The target was a bacterial transthyretin/hydroxyisourate hydrolase domain-containing protein.

Target sequence, possibly a single domain of that protein: MATISSHVLDAFHGCSASGIRVLCHRLSEDQKSEQVFEVKANEEGRIVEEIDFTSSGENTFELVFFSDEYFREKLGESYAGRQIVPEVVIRLVLPDPEIRYHVPVIIGPHSNTFWWSE

Starting nanobody (VHH), numbered sequentially along the chain: EVQLVESGGGLVQPGGSLTLSCAASGSVGEIIDMAWYRQAPGKKRELVAEILENGFATYMDSVKGRFTISRDNAKNSVYLQMNSLRAEDTAVYYCAAEGLDSKASDLLHWGQGTLVTVSS

Predicted complex (target, then binder):
């Protein structure tokens, strides 16, 4: 089993992105998707999810962070302007089915940054 | 096994300053998050400050503007600069680190703690 984890941070408020919805898809060779998990980050903006795959099988995944939804809920009427990025999508090709992959994301209303560790 | 060694605790007057240090050693994988927690007598342990490997930091509300967390990734070390100390900052301060080996329910490695006493 591999582990996908993240720590989502809200750079606009300087805090963890508590409760942000995160979806993971597995992609097939023909780009069809299969949902692997859908969770909300905990109070500290964290997710930790186990996934099962083989190194010789389909090992392409997408993490989807629903950042626009998060900021709309957090800011309400203060959330102005047009948003063209409804979610942040990170495509991953995972070579080892037995390790932890950590993918933190810092989100703002008009920017984001991510990185990874293994 | 990751081992965390804290230093810098002690007795300080209100309004004073103190720097806590913590170094991680042992069979370390990549350390991703480092943090300082504290526990006052009769209270639950609480997160004081946390710093990610890229330097992004968060703080509990009561210490914002007074405390600064920093890290040195080359030394696997984290620091807590505490300024304008108050009596309510009196607690045992714990260094914590999360490594990529943390798949279990216990995500954090802990130090033994260092006592900070703010007293006139």

Every structure and outcome described here was computed, and no binding measurement supports any of them.

The first step introduced N54M into CDR2 of the binder and left predicted binding essentially unchanged. A short polar amide gave way to a flexible hydrophobic side chain, but neither version could be placed reliably on the target. The starting design remained the incumbent, the best design so far and the parent of the next variant.

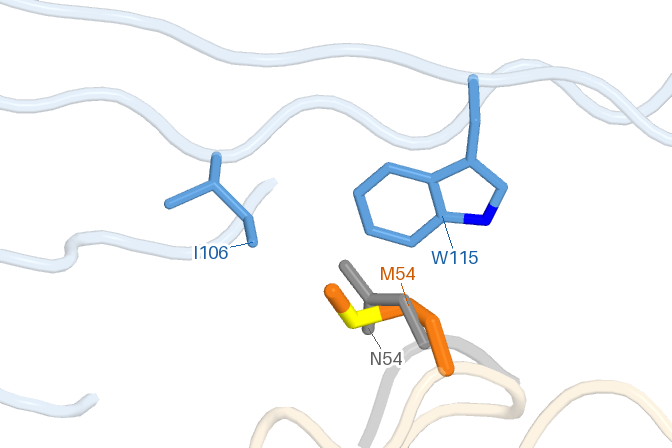
N54M near target I106 and W115, with the old side chain in gray, the new one in orange and target residues in blue. Each close-up shows one of several predicted models, with close polar atoms joined by dashes; the description keeps to bonds found in a majority of the models.

Pairing N54M with K103N in CDR3 was disfavored by the calculation. Since N54M alone had been neutral, removal of the positively charged lysine was the likelier cause, although the binding mode remained too uncertain to show why.

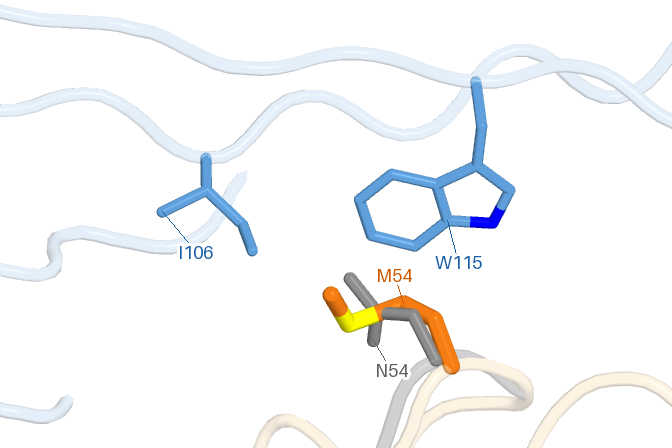
N54M, from the pair with K103N, near target I106 and W115.

The next variant, with D33N in CDR1 and T58N in CDR2, underperformed the incumbent in silico. It neutralized an acid and replaced a β-branched side chain with an amide, and without a dependable complex neither change could be singled out.

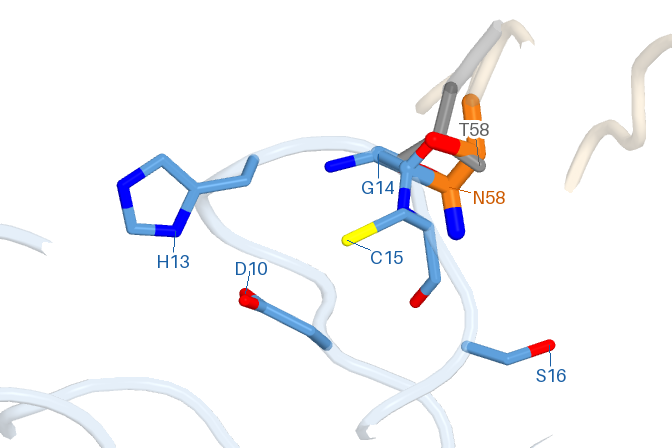
T58N near target D10, H13, G14, C15 and S16, with the old binder superposed on the new pose.

N54G in CDR2 together with L107Y in CDR3 was predicted to impair binding. Glycine generally loosens a loop and tyrosine needs more room than leucine, but no trustworthy contacts were available to test either explanation.

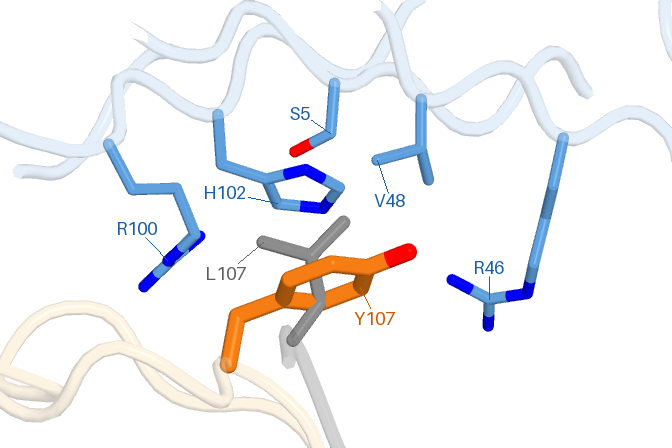
L107Y near target S5, R46, V48, R100 and H102, with the old binder superposed on the new pose.

Combining F56S in CDR2 with S102I in CDR3 gave a predicted loss. One loop surrendered an aromatic ring while the other acquired a hydrophobic branch, and the binder's placement stayed unresolved.

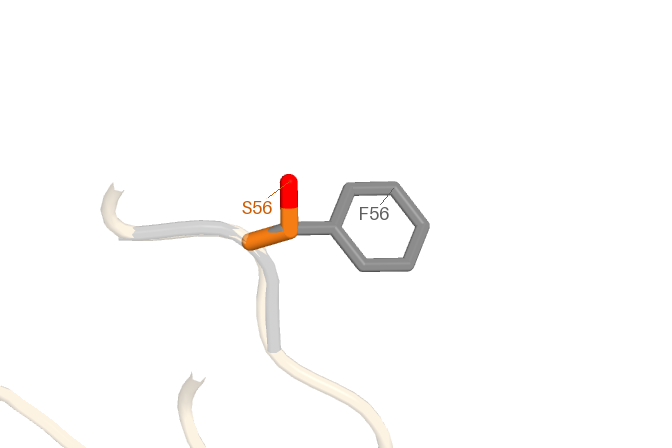
F56S, with the old binder superposed on the new pose and no target residue near enough to draw.

The single substitution F56M was also disfavored by the calculation. Methionine preserved hydrophobic character, which suggested that the size or rigidity of the ring mattered, though no reliable geometry confirmed this.

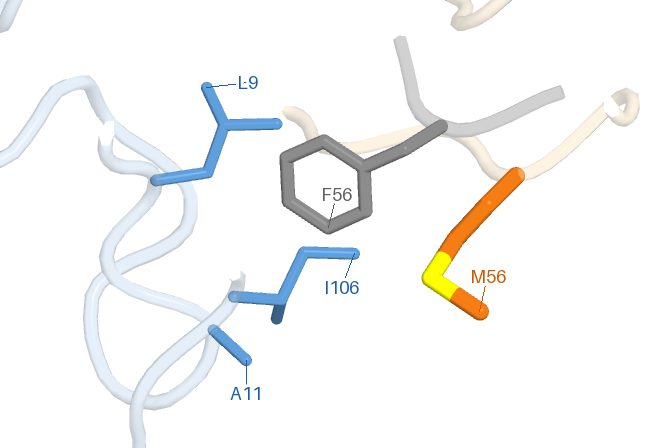
F56M near target L9, A11 and I106.

In CDR3, L100I underperformed in silico. The substitution moved the side chain's branch point closer to the backbone without changing its size, so shape may have been responsible, but the complex was again too uncertain to say. The starting design was still the incumbent.

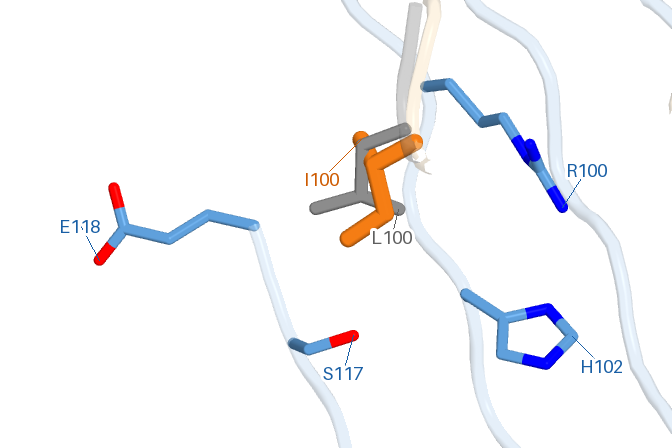
L100I near target R100, H102, S117 and E118.

Two adjacent CDR1 substitutions, I32L and D33T, produced a large predicted gain and were carried forward. For the first time the binder took up a well-defined position, with L32 resting against target H102 and T33 both packing against and hydrogen-bonding to target H7. Both histidines lay on strands, and their rings plausibly suited an aliphatic partner and a small, neutral one bearing a hydroxyl and a methyl group. This step alone could not divide the credit.

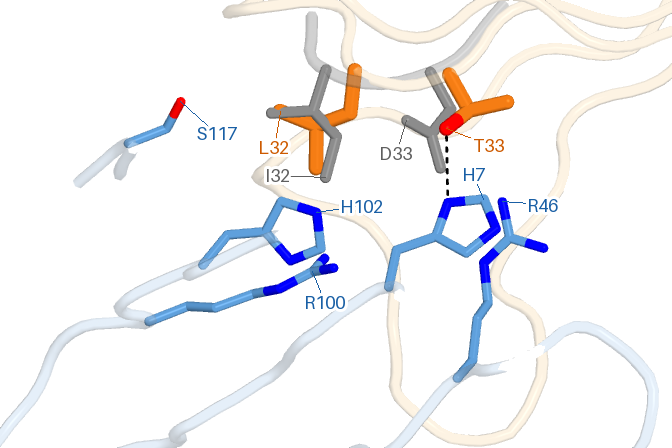
I32L and D33T near target H7, R46, R100, H102 and S117.

On this new incumbent, T58Y in CDR2 and E98D in CDR3 were strongly disfavored by the calculation. Binder T58 had nestled against target L9, G14 and C15, while binder E98 had formed salt bridges with target R46 and R100. After the substitutions, the nanobody could no longer be positioned with confidence. A tyrosine might have been too bulky for the space that threonine occupied, or the shorter acid might have reached the arginines less well, and the pair did not distinguish these possibilities.

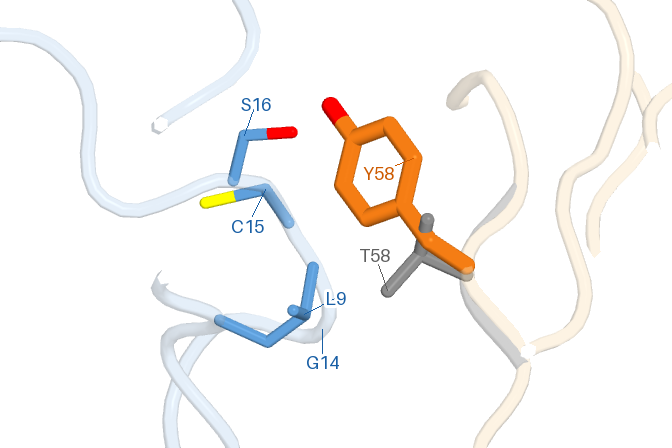
T58Y near target L9, G14, C15 and S16, with the variant superposed on the earlier design's pose.

G99F, in CDR3, was predicted to improve binding and joined the incumbent. Glycine and phenylalanine made the same backbone hydrogen bond to target R100, and the new ring added no target contact, so the contacts did not explain the gain. One possibility was that replacing a flexible glycine restricted the loop to conformations suited to the interface.

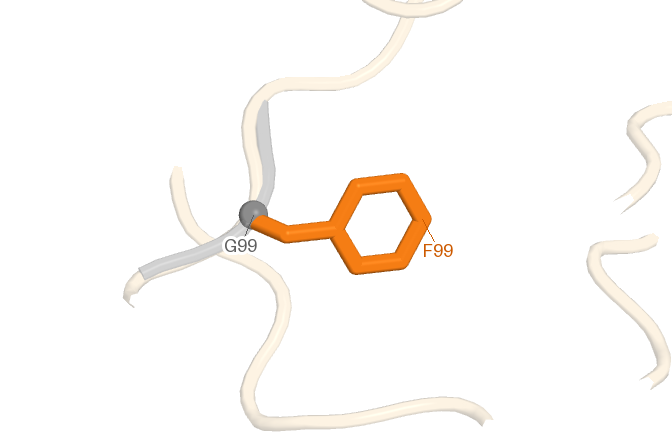
G99F, with no target residue close enough to be drawn.

A variant carrying L32N in CDR1 and A104T in CDR3 suffered a large predicted loss. In the incumbent, L32 lay against target H102, whereas A104 only grazed target V48; the variant had no dependable binding mode. Exchanging leucine's nonpolar surface for a polar amide seemed the more probable cause, although a cost from the larger side chain at position 104 could not be excluded.

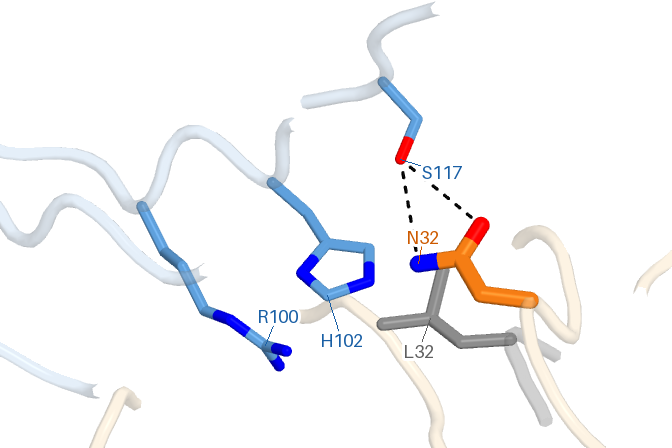
L32N near target R100, H102 and S117.

The lone reversion L32I underperformed the incumbent by a wide margin in silico. Isoleucine still packed against target H102, and binder S102 even acquired a backbone hydrogen bond to target R100, so no missing contact accounted for the result. The step nevertheless isolated leucine as important at this position. Because the two residues are isomers, the difference presumably arose from branching at the β-carbon, which can alter both the fit against a ring and the preferred shape of the backbone.

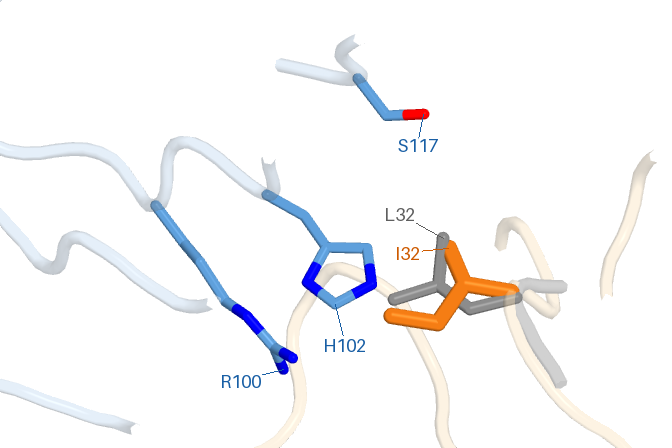
L32I near target R100, H102 and S117.

Together, L32Y and T58I were predicted to impair binding severely. The tyrosine kept the contact with target H102, extended its packing to H7 and P104, and hydrogen-bonded to H7. The binder shifted, however, and its T33 lost both interactions with target H7, while its E30 lost a hydrogen bond to target S117. At position 58, isoleucine still touched target G14 and C15 but no longer L9. A new backbone hydrogen bond from binder S102 to target R100 evidently did not compensate. The larger ring appeared to have taken over the histidine at its neighbor's expense, illustrating how one residue can gain contacts while the interface as a whole deteriorates, though T58I may have shared the blame.

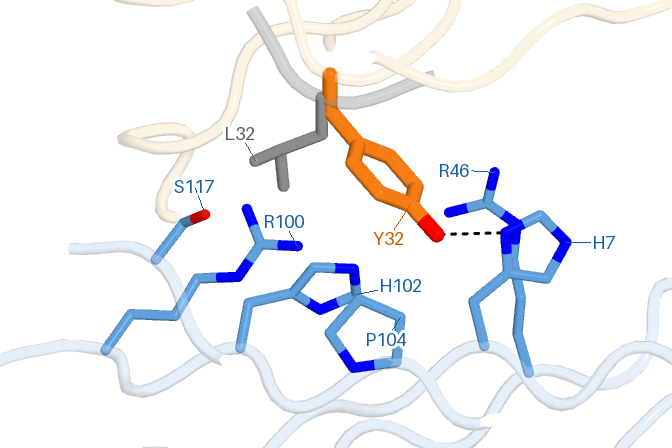
L32Y near target H7, R46, R100, H102, P104 and S117.

The following step combined E53I in CDR2 with L100S in CDR3, and the calculation disfavored it heavily. Binder E53 had lain against target W115 and hydrogen-bonded to it. Binder L100 had packed among target R100, S117 and E118, with a backbone hydrogen bond to that arginine. No reliable complex emerged for the variant. An isoleucine side chain cannot form a hydrogen bond and serine offers little packing surface, so either substitution could have undermined this part of the site.

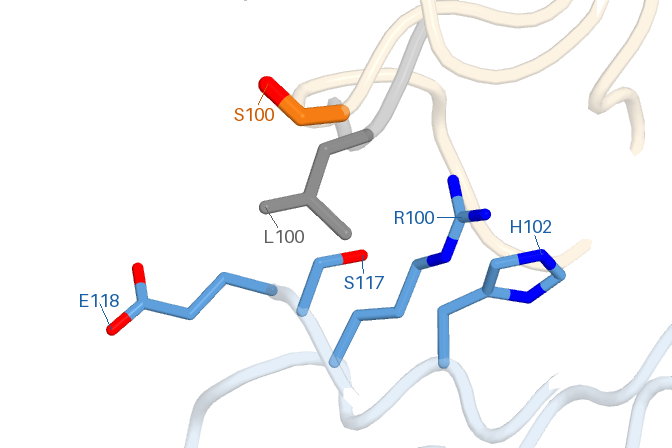
L100S near target R100, H102, S117 and E118.

With E98D and D101N, both in CDR3, the design outperformed the incumbent in silico and replaced it. The shorter D98 retained the salt bridges to target R46 and R100, while binder position 101 made no persistent target contact as either acid or amide. Elsewhere, binder T33 gained a hydrogen bond to target R46, and binder L100 lost its backbone hydrogen bond to target R100. The shorter acid may have held the arginines in a more favorable arrangement, but an indirect benefit from neutralizing position 101 was also possible. The tolerance of aspartate here suggested that T58Y had been the main liability in the earlier pair containing E98D.

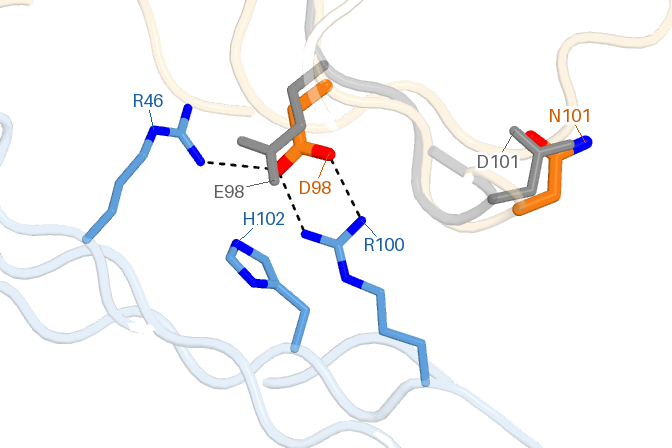
E98D and D101N near target R46, R100 and H102.

Introducing N54Y alongside the reversion D98E led to a predicted loss. The tyrosine rested on target W115 as the asparagine had, and the glutamate still bridged both target arginines, but the hydrogen bond between binder T33 and target R46 disappeared. That bond had now come and gone with aspartate at position 98, consistent with the length of the acid influencing how the arginine met CDR1. A separate penalty from N54Y remained possible.

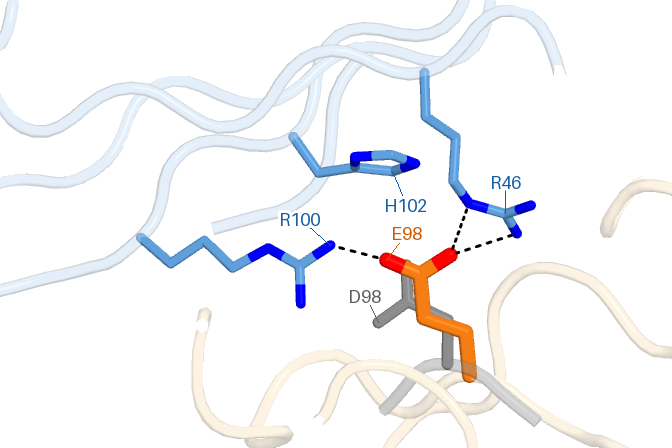
D98E near target R46, R100 and H102.

T33D, which restored the starting residue in CDR1, was strongly disfavored by the calculation. Aspartate kept a hydrogen bond to target H7 and turned the hydrogen bond with target R46 into a salt bridge, but the packing against H7 was lost. Threonine's methyl group may have been worth more than the added charge pair, particularly as a carboxylate is costly to remove from water and binder D98 already engaged the same arginine. Each of the two retained CDR1 substitutions had now been reversed on its own, at a large predicted cost in both cases.

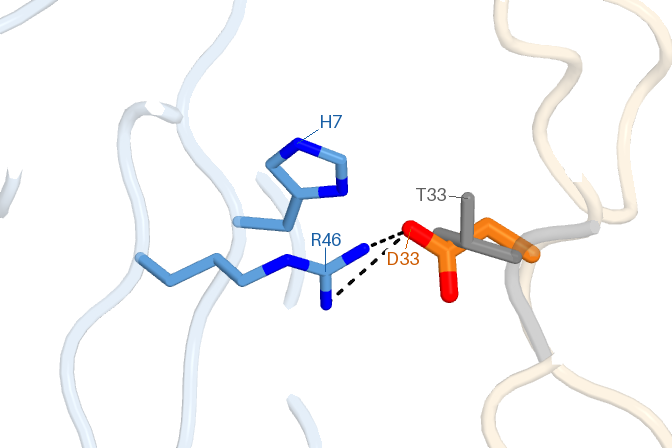
T33D near target H7 and R46.

In CDR3, D98Q with A104S was predicted to impair binding greatly. The incumbent's D98 had paired with target R46 and R100, and its A104 had packed against target E50, whereas the variant's placement was uncertain. Glutamine can form hydrogen bonds but not salt bridges, making the loss of charge the more natural explanation, although the serine was not tested separately.

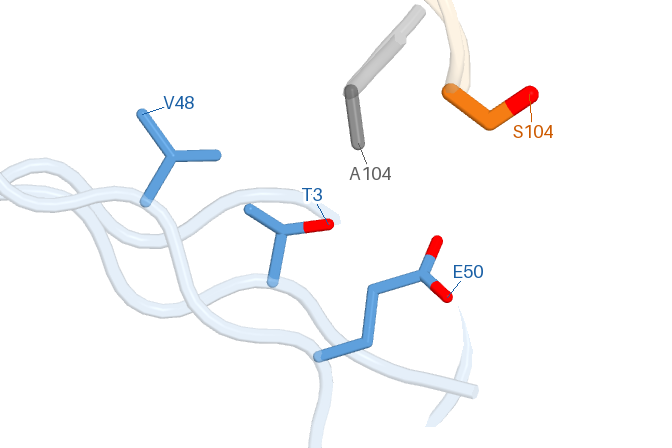
A104S near target T3, V48 and E50, with the variant superposed on the earlier design's pose.

The CDR2 substitution F56R brought a large predicted loss. The phenylalanine had covered a hydrophobic patch formed by target L9, A11 and I106, and with arginine the binder no longer settled into a credible position. A flexible, charged side chain was probably a poor match for that surface. Methionine had also underperformed here in the starting design, which pointed to a preference for the ring beyond hydrophobicity alone.

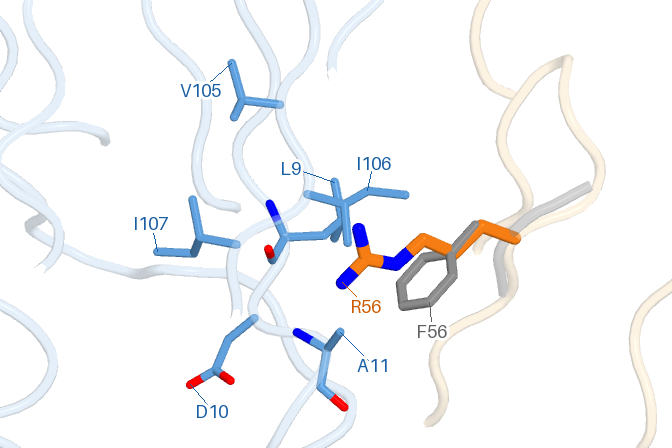
F56R near target L9, D10, A11, V105, I106 and I107, with the variant superposed on the earlier design's pose.

The best design overall therefore carried I32L, D33T, E98D, G99F and D101N. It far outperformed the starting nanobody in silico, and its interface was predicted with moderate confidence.

Final nanobody sequence: EVQLVESGGGLVQPGGSLTLSCAASGSVGEILTMAWYRQAPGKKRELVAEILENGFATYMDSVKGRFTISRDNAKNSVYLQMNSLRAEDTAVYYCAADFLNSKASDLLHWGQGTLVTVSS

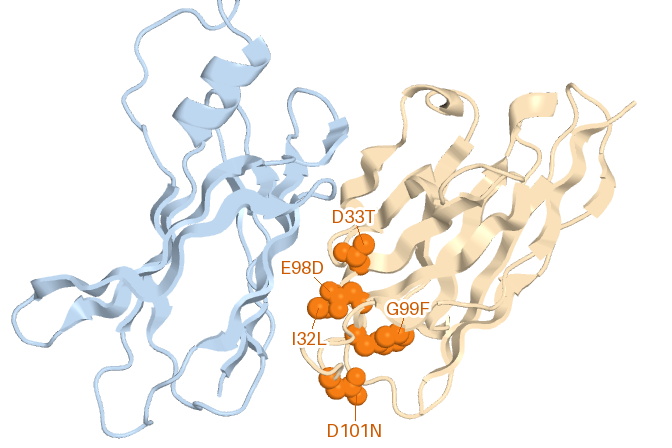
The whole final complex, with the target in pale blue, the binder in pale orange and the side chains that differ from the start as orange spheres.

Taken together, the predictions favored a binder whose CDR1 fitted closely against the target's strand histidines, with leucine at position 32 on H102 and a small, neutral threonine at position 33 engaging H7 and R46. In CDR3 they favored an acid at position 98, apparently best as aspartate, to pair with target R46 and R100, phenylalanine over glycine at position 99, and leucine at position 100 against target S117 and E118. In CDR2 they favored phenylalanine at position 56 on the patch of target L9, A11 and I106. Less certainly, since the evidence came from paired substitutions, they supported keeping a compact threonine at position 58 beside target G14 and C15 and a hydrogen-bonding glutamate at position 53 beside target W115. Binder E30, Y37, E50, L52 and K64 also contacted the target in the model but were never varied.

The changes the calculation most clearly argued against were isoleucine at position 32, aspartate at position 33 and removal of the ring at position 56. Variants that neutralized position 98, enlarged position 58 or replaced leucine at position 100 were disfavored as well. Extra hydrogen bonds or salt bridges did not ensure a predicted gain, especially when they came at the expense of threonine's packing against target H7.